The target was a DUF2017 domain-containing protein from Actinomycetaceae.

Target sequence, possibly a single domain: MRCFLPLVASELCGDLPVRELVTPSTGATSAEEREWFEYEAAVAASLISLELVRDLEEPTQRRIVVALEGDPVWENVEAILVDGLEAEPLVRRACAARTQEEADEVVEELLDALLEWFDVSERVQLCQALNSHN

Starting antibody Fv, numbered sequentially along each chain: VH: EVQLVQSGAEVKKPGASVKVSCKASGYTFTSYGIHWVRQAPGQGLEWIGGIDPRYGDEIYRRKFQGRVTMTADTSTSTVYMELSSLRSEDTAVYYCARNLVFAFDYWGQGTLVTVSS VL: DVQVTQSPSSLSASVGDRVTITCRSSQSSPLGKYRNSISWYLHKPGKAPQLLIYETSKRASGVPDRFSGSGSGTDFTLTISSLQPEDFATYYCMQRILFFATFGQGTKVEIK

Computed backbone of the complex, before any changes:
Amino acid sequence: MRCFLPLVASELCGDLPVRELVTPSTGATSAEEREWFEYEAAVAASLISLELVRDLEEPTQRRIVVALEGDPVWENVEAILVDGLEAEPLVRRACAARTQEEADEVVEELLDALLEWFDVSERVQLCQALNSHN
Amino acid sequence: EVQLVQSGAEVKKPGASVKVSCKASGYTFTSYGIHWVRQAPGQGLEWIGGIDPRYGDEIYRRKFQGRVTMTADTSTSTVYMELSSLRSEDTAVYYCARNLVFAFDYWGQGTLVTVSS
Amino acid sequence: DVQVTQSPSSLSASVGDRVTITCRSSQSSPLGKYRNSISWYLHKPGKAPQLLIYETSKRASGVPDRFSGSGSGTDFTLTISSLQPEDFATYYCMQRILFFATFGQGTKVEIK
Repeated sequence: MRCFLPLVASELCGDLPVRELVTPSTGATSAEEREWFEYEAAVAASLISLELVRDLEEPTQRRIVVALEGDPVWENVEAILVDGLEAEPLVRRACAARTQEEADEVVEELLDALLEWFDVSERVQLCQALNSHN
Repeated sequence: EVQLVQSGAEVKKPGASVKVSCKASGYTFTSYGIHWVRQAPGQGLEWIGGIDPRYGDEIYRRKFQGRVTMTADTSTSTVYMELSSLRSEDTAVYYCARNLVFAFDYWGQGTLVTVSS
Repeated sequence: DVQVTQSPSSLSASVGDRVTITCRSSQSSPLGKYRNSISWYLHKPGKAPQLLIYETSKRASGVPDRFSGSGSGTDFTLTISSLQPEDFATYYCMQRILFFATFGQGTKVEIK
């Protein structure tokens, strides 16, 4: 079953962190329902990535999620999902929100911003591009 | 060893302000946020808000917005919480706590603030 | 407003008993259906609170393995498998949605 591991930009450069995977709900009765459960898990993972950006005080204000099957190692990663550059101001505003209500408003807009899909072969380029100002 | 050491007890009159300090040691101060939690007599724990000391970003529970200000001094590894327009129901023990991703792992010893006429 | 409800408000138990405390999280934030984080704290009078469990089920460093957490959705549980004399305290769950925290009202555990 495909699972999702939330990251921050600095973690693209080394081994995957030891962190709980976000697992889709079980019991899907159709392919569409299974895709919906995976979408919900990816959204949950993207919100954990947002929490990590603030809590770890990451300089790069972009959400990052990897989709994988099996053990959480780069060999099992199927895709790297990254906020587009246009989402960076929204992530920064979400991390700067002072109250739950302010955060909810910004994050609802941010949830409409789709994460961009990258192949695992692009990991080194992503690491360099996303962390170049650090 | 991680330690959070708070300033001493305060007695204030209604309408005044109080400023409580929290000095951190034993870790990289700018890598973790500091949050504030209080407990009024006979009550449970109540989260007030927090500050991320590297960038100075503050968050608050809505009921405290406008009455609470937090600052961080990276040169002394100290966070300050100031609560204004004090009322008797603000009488509580105030704790600072280190924000370990998703939770509060190390806590200060607490500061009793008493507001009485 | 986010509200977190613990049950029971208090209980009495003997050393060696299995104790279970529940926490029902609020879903007042629209983000809570995707993600909330539950942690558990022990608090004794005159002492600072102590983190026991974070991320629903992970024990904090130095916490004995008689403490365990579980749950999903809106219902979460702290279990003490064999109550010890030092476990007499008030226990709090804390719900976190993004960066914002809410404590439950607490559960006082008294030893018979």

All structures and effects on binding were predicted computationally, and none was measured.

Step 1 paired VH D52L with VL F100P, and the variant ranked far below the starting design. VH Asp52 had formed a salt bridge with target Arg54, while VL Phe100 had rested against target Arg98, Thr99, Gln100 and Ala103. Leucine cannot form that bridge and proline restricts the backbone, but the variant could not be placed reliably, so the cause remained uncertain.

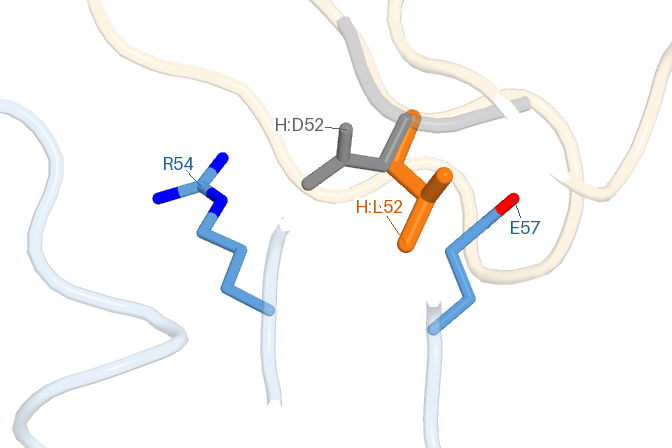
VH D52L near target Arg54 and Glu57, overlaid on the earlier pose, with the old side chain gray, the new one orange and target residues blue. Only one of the repeated predictions is pictured each time, with dashes for its possible hydrogen bonds; the text goes by what most predictions agree on, which may be fewer bonds.

Step 2 combined VH D52Y, VH Y55R and VL N36K, and outperformed the start in silico. In CDR-H2, VH Tyr52 gave up the salt bridge but lay against target Arg54 and Glu57 and hydrogen-bonded to target Asp55. Removing a negative charge beside Glu57 may also have helped. VH Arg55 hydrogen-bonded to target Glu57 and Gln61, where tyrosine had made little contact, and VL Lys36 only grazed target Glu20. The unchanged VH Glu58 gained a backbone hydrogen bond to target Arg54 and a salt bridge with target Arg98. No swap could be credited alone, and all three were carried forward in the current lead.

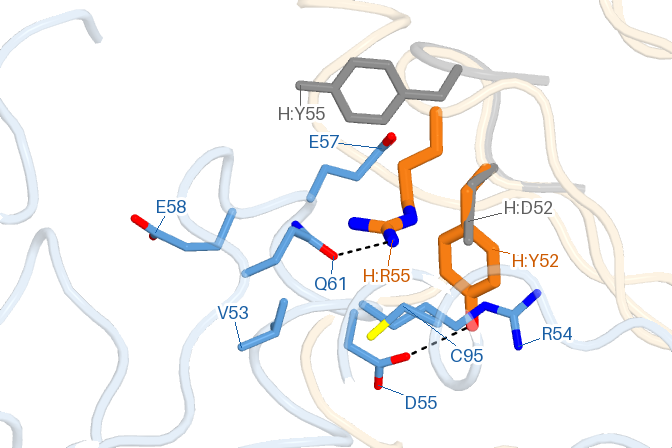
VH Y55R and D52Y with target Arg54, Asp55, Glu57, Gln61 and Cys95.

Step 3, VL L31K, scored about level with the current lead and was not kept. Leucine had contacted target Glu40, Val43 and Ala44, whereas lysine lay against target Glu108. VL Lys33 lost its salt bridge to target Glu40, and VL Tyr34 exchanged target Val22 for Leu47 and Val107. These gains and losses may have cancelled out.

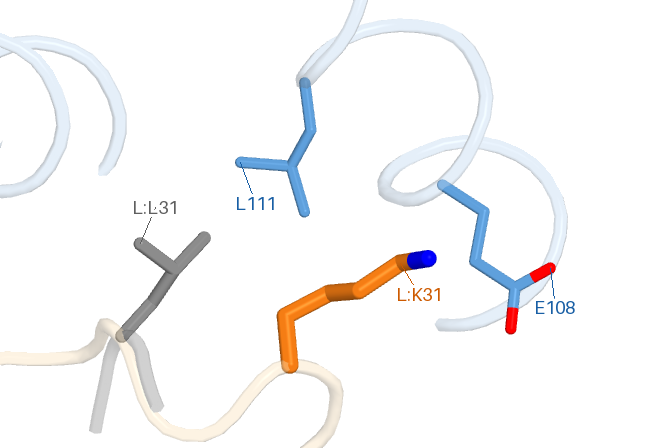
VL L31K near target Glu108 and Leu111, with the old binder overlaid on the new pose.

In step 4, VH F102Y and VL Y34R were predicted to weaken binding greatly. VH Phe102 had covered target Ile48, Glu51, Leu52 and Asp55, of which the more polar tyrosine kept only Ile48. VL Tyr34 had nestled between target residues 22–24 and the helix bearing Glu40, Ala41 and Ala44, hydrogen-bonding to target Ser25 and Glu40. Arginine instead lay on target Val43 and Leu47. Either disrupted aromatic contact could have accounted for the decline.

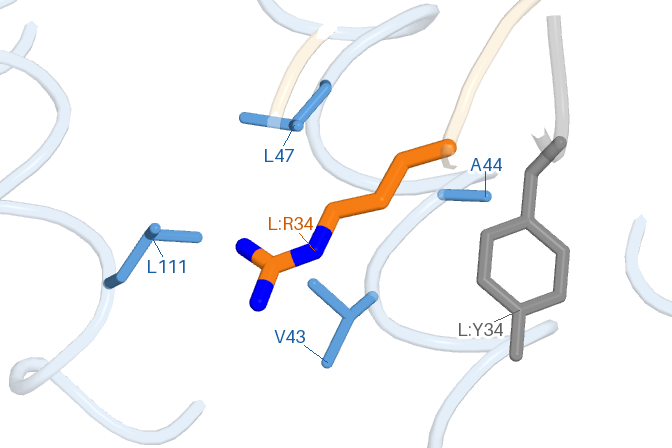
VL Y34R near target Val43, Ala44 and Leu47, with the old binder overlaid on the new pose.

Step 5 introduced VH R54T, VH I59L and VL F99P, and scored far below the current lead. VH Thr54 preserved the backbone hydrogen bond to target Glu57, and VH position 59 stayed marginal. VL Phe99, however, had spanned target Leu50, Glu51, Arg54, Ala94 and Ala103, while proline reached only target Thr99, Gln100 and Ala103. The binder moved, and VH Glu58 and Tyr60 lost their bonds to target Arg98. Loss of the ring was a plausible cause, though it was not tested alone.

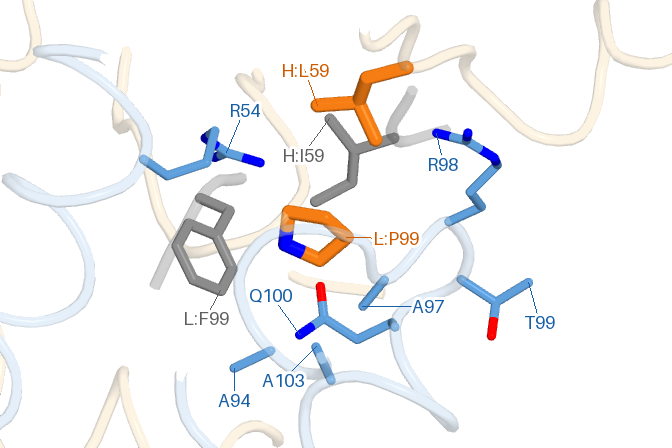
VL F99P and VH I59L with target Arg54, Ala94, Arg98, Gln100 and Ala103.

Step 6, VL F100Y, left the ranking essentially unchanged and was not retained. Phenylalanine had touched target Thr99 and Gln100, while tyrosine stayed on Gln100 and hydrogen-bonded to its backbone. The site appeared to accept either ring, with no clear benefit from the added bond.

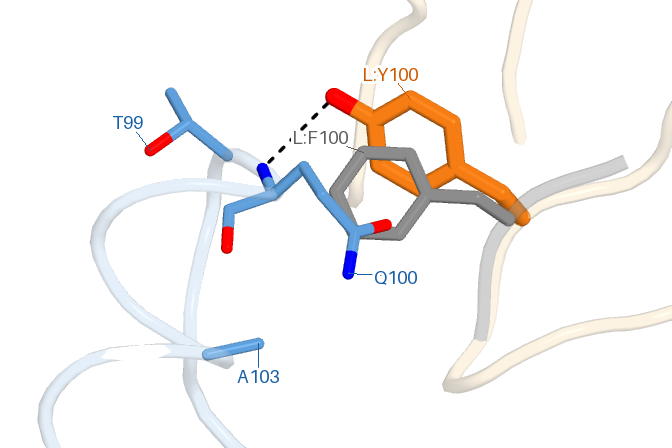
VL F100Y beside target Thr99, Gln100 and Ala103.

Step 7, VL R35Y, ranked higher and became the current lead. This CDR-L1 arginine had formed a salt bridge with target Glu51, yet tyrosine made no persistent contact, and VL Glu55 now sat near the like-charged target Glu20. The gain belonged to this single swap, but the contacts did not explain it.

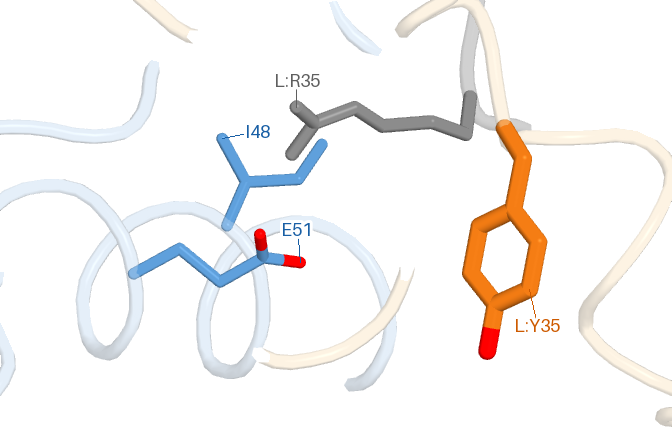
VL R35Y near target Ile48 and Glu51.

With VH Y52F, R55Y and D57N, step 8 underperformed the current lead in silico. VH Phe52 kept the packing on target Arg54 and Glu57 but, lacking a hydroxyl, lost the hydrogen bond to target Asp55. VH Tyr55 lacked arginine's bond to target Gln61, and neutral VH Asn57 forfeited aspartate's salt bridge with target Arg54. The thinner polar network around CDR-H2 probably contributed.

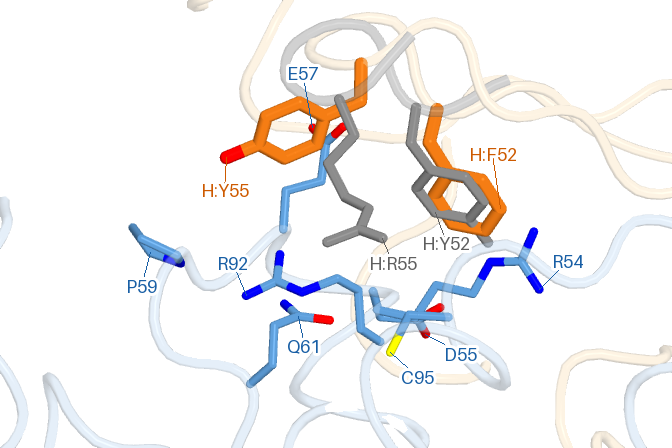
VH R55Y and Y52F with target Arg54, Asp55, Glu57, Gln61 and Arg92.

Step 9, VH Y52E with VL F100L, was inferior by the score. VH Glu52 still reached target Arg54 but brought negative charge close to target Asp55 and Glu57, and tyrosine's hydrogen bond disappeared. VL Leu100 retained target Gln100 but not Thr99. Charge repulsion was a likely factor, although the smaller VL side chain may have shared responsibility.

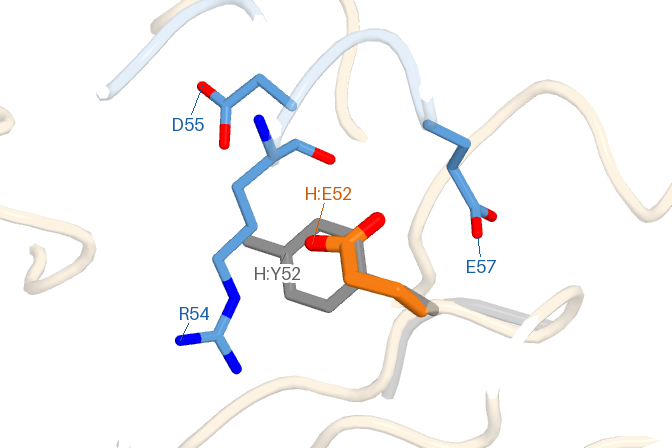
VH Y52E beside target Arg54, Asp55 and Glu57.

Step 10 brought together VH T30I, VL Y34N and VL F99N, and ranked lower than the current lead. VH position 30 remained peripheral. VL Asn34 left tyrosine's site around target Pro24 and Glu40 to hydrogen-bond with target Glu51, and VL Asn99 contacted only target Arg54 and Asp55. The binder also shifted, suggesting that small amides could not replace the broad surfaces of the two rings.

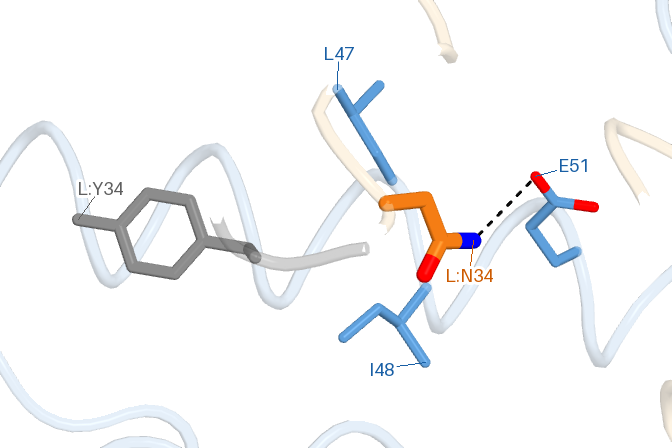
VL Y34N near target Leu47, Ile48 and Glu51, with the old binder overlaid on the new pose.

In step 11, VH Y32S and R55Y were predicted to strengthen binding, and both entered the current lead. VH Ser32 only skirted target Asp55 and Glu57. VH Arg55 had hydrogen-bonded to target Glu57 and Gln61 but sat near the like-charged target Arg92. The restored tyrosine packed against Arg92, and VH Asp57 gained a salt bridge to that same residue. Relief of repulsion may have helped, although the serine's share was unknown. R55Y had also appeared in step 8, where neither VH Asp57 nor VH Tyr52 was present to support it.

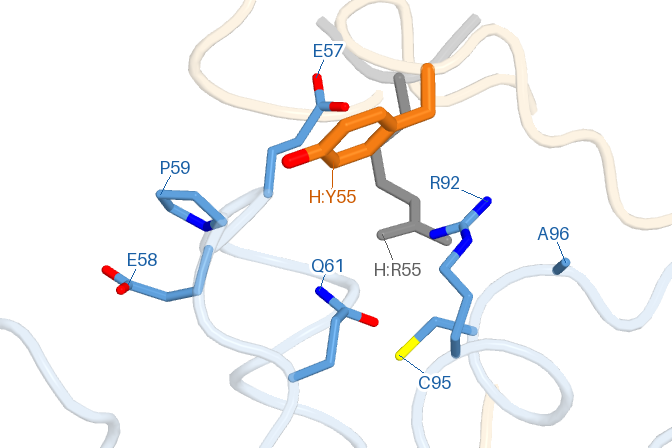
VH R55Y with target Glu57, Gln61, Arg92 and Ala96.

Step 12 made the swaps VH T30H, D57W and E58Q, which scored below the current lead. VH His30 hardly met the target. VH Trp57 spread over target Arg54, Glu57, Gln61, Cys95 and Ala96 but gave up the salt bridge with target Arg92. VH Gln58 lost both the bridge to target Arg98 and the backbone bond to target Arg54. Extra packing apparently did not compensate for the lost charge pairs.

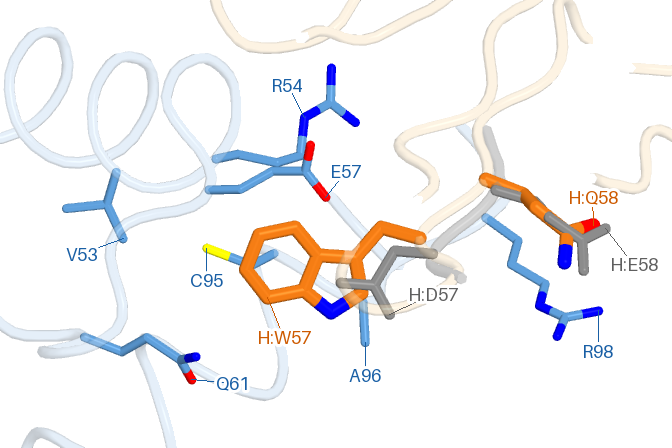
VH D57W and E58Q with target Arg54, Glu57, Cys95, Ala96 and Arg98.

Step 13, comprising VH Y55W, VH D57M and VL K58Q, underperformed by a wide margin in silico. VH Trp55 engaged target Glu57 and Pro59 instead of Arg92, and VH Met57 made only faint contacts in place of the Arg92 salt bridge. VL Gln58 added a hydrogen bond to target Glu20. Losing both links to target Arg92 may have outweighed the new contacts.

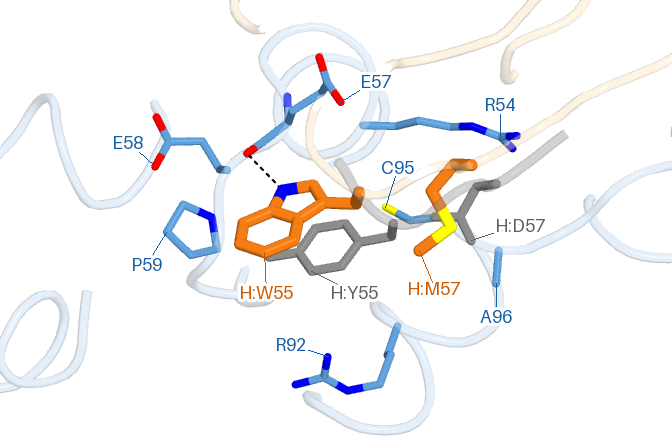
VH Y55W and D57M with target Glu57, Pro59, Arg92 and Ala96.

VH D57Q, VL K33N and VL F99K, in step 14, ranked far lower than the current lead. VH Gln57 traded the bridge with target Arg92 for a hydrogen bond to the backbone of target Cys95. VL Asn33 lost lysine's bonds to target Ser25 and Glu40. VL Lys99 placed a positive charge beside target Arg54 and no longer reached the nonpolar target Leu50, Ala94 and Ala103. Any of the three could have been costly.

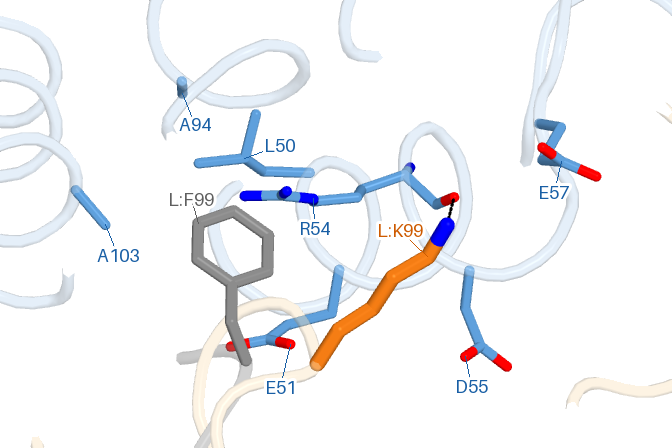
VL F99K with target Leu50, Glu51, Arg54, Asp55 and Ala94.

Step 15 changed only VH Y52K and was predicted to weaken binding sharply. Lysine still lay against target Arg54 and Glu57, but it lost the hydrogen bond to target Asp55 and set its charge next to that arginine. VH Tyr55 and Asp57 also disengaged from target Arg92. This isolated swap suggested that VH Tyr52 helped seat the surrounding loop.

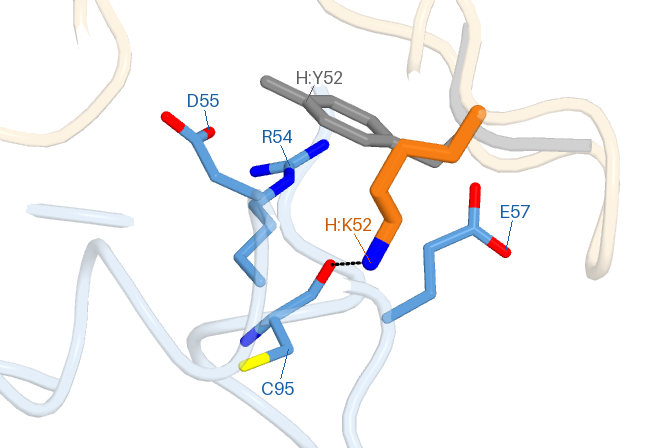
VH Y52K near target Arg54, Asp55, Glu57 and Cys95.

Step 16 combined VH S31D with the reversions VH Y52D and VL Y35R, and was inferior to the current lead by the score. VH Asp31 made no lasting contact. VH Asp52 sat beside the like-charged target Glu57, without tyrosine's hold on target Arg54 and Asp55. VL Arg35 regained its salt bridge with target Glu51 and lay along target Ala44, Leu47 and Ile48, while VL Tyr34 lost its bond to target Ser25. The result agreed with step 7, where that bridge had brought no net advantage.

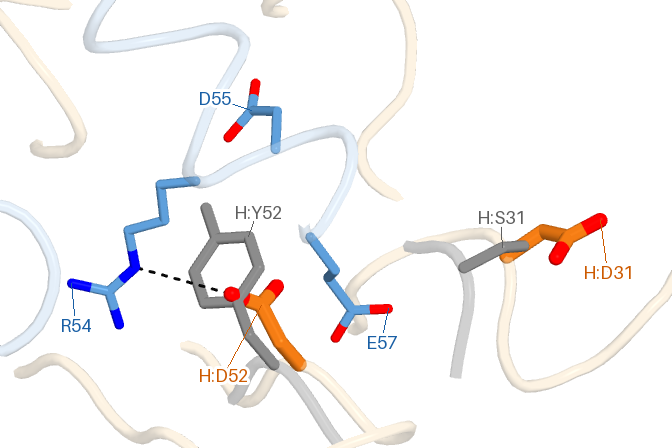
VH Y52D and S31D with target Arg54, Asp55 and Glu57.

Step 17, VL E55R with VL F99E, scored far below the current lead. Both new residues formed salt bridges, VL Arg55 with target Glu20 and VL Glu99 with target Arg54. However, VL Glu99 lost most of phenylalanine's packing and approached the acidic target Asp55. The binder changed position, and VH Tyr55 and Asp57 lost target Arg92. The new charge pairs seemed a poor substitute for the ring.

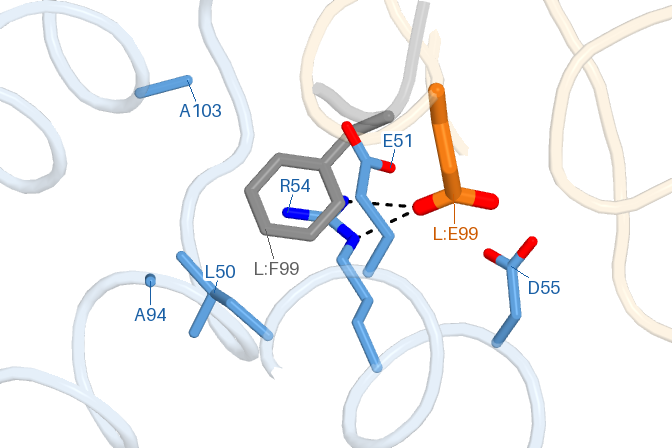
VL F99E with target Leu50, Glu51, Arg54, Asp55, Ala94 and Ala103.

The best design overall came from step 11 and ranked far above the start, with a confidently predicted interface. It carried VH Y32S, VH D52Y, VL R35Y and VL N36K, with VH position 55 back at its original tyrosine.

Final sequence: VH: EVQLVQSGAEVKKPGASVKVSCKASGYTFTSSGIHWVRQAPGQGLEWIGGIYPRYGDEIYRRKFQGRVTMTADTSTSTVYMELSSLRSEDTAVYYCARNLVFAFDYWGQGTLVTVSS VL: DVQVTQSPSSLSASVGDRVTITCRSSQSSPLGKYYKSISWYLHKPGKAPQLLIYETSKRASGVPDRFSGSGSGTDFTLTISSLQPEDFATYYCMQRILFFATFGQGTKVEIK

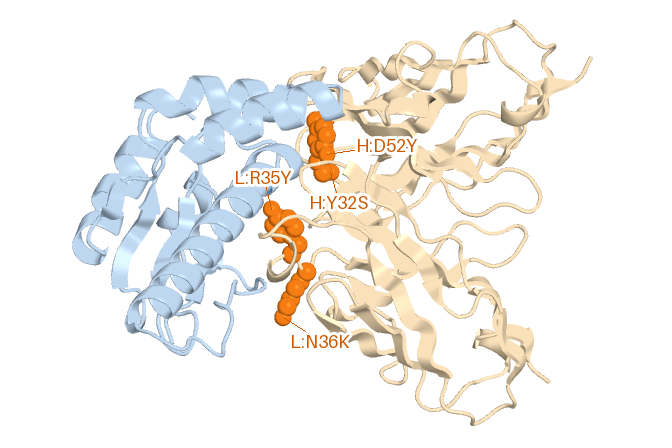
The final complex, with the target pale blue, the binder pale orange and side chains that differ from the start as orange spheres.

Taken together, the predictions favored aromatic side chains along the target helix spanning Ile48 to Asp55: phenylalanine at VL 99 and VH 102, and tyrosine at VH 52, where it both packed and hydrogen-bonded to target Asp55. On either side, they favored VL Tyr34 and Lys33 near target Ser25 and Glu40, and VH Tyr55 with acidic VH Asp57 and Glu58 facing target Arg92 and Arg98. Tyrosine was preferred to arginine at VL 35, while VL 31 tolerated lysine and VL 100 tolerated tyrosine. The predictions disfavored charge at VH 52 or VL 99, proline in CDR-L3, loss of the CDR-H2 acids, and trading well-packed rings for new polar bonds. Among the gains and losses, only tyrosine over lysine at VH 52 and tyrosine over arginine at VL 35 rested on single swaps, and the rest were inferred from combined changes.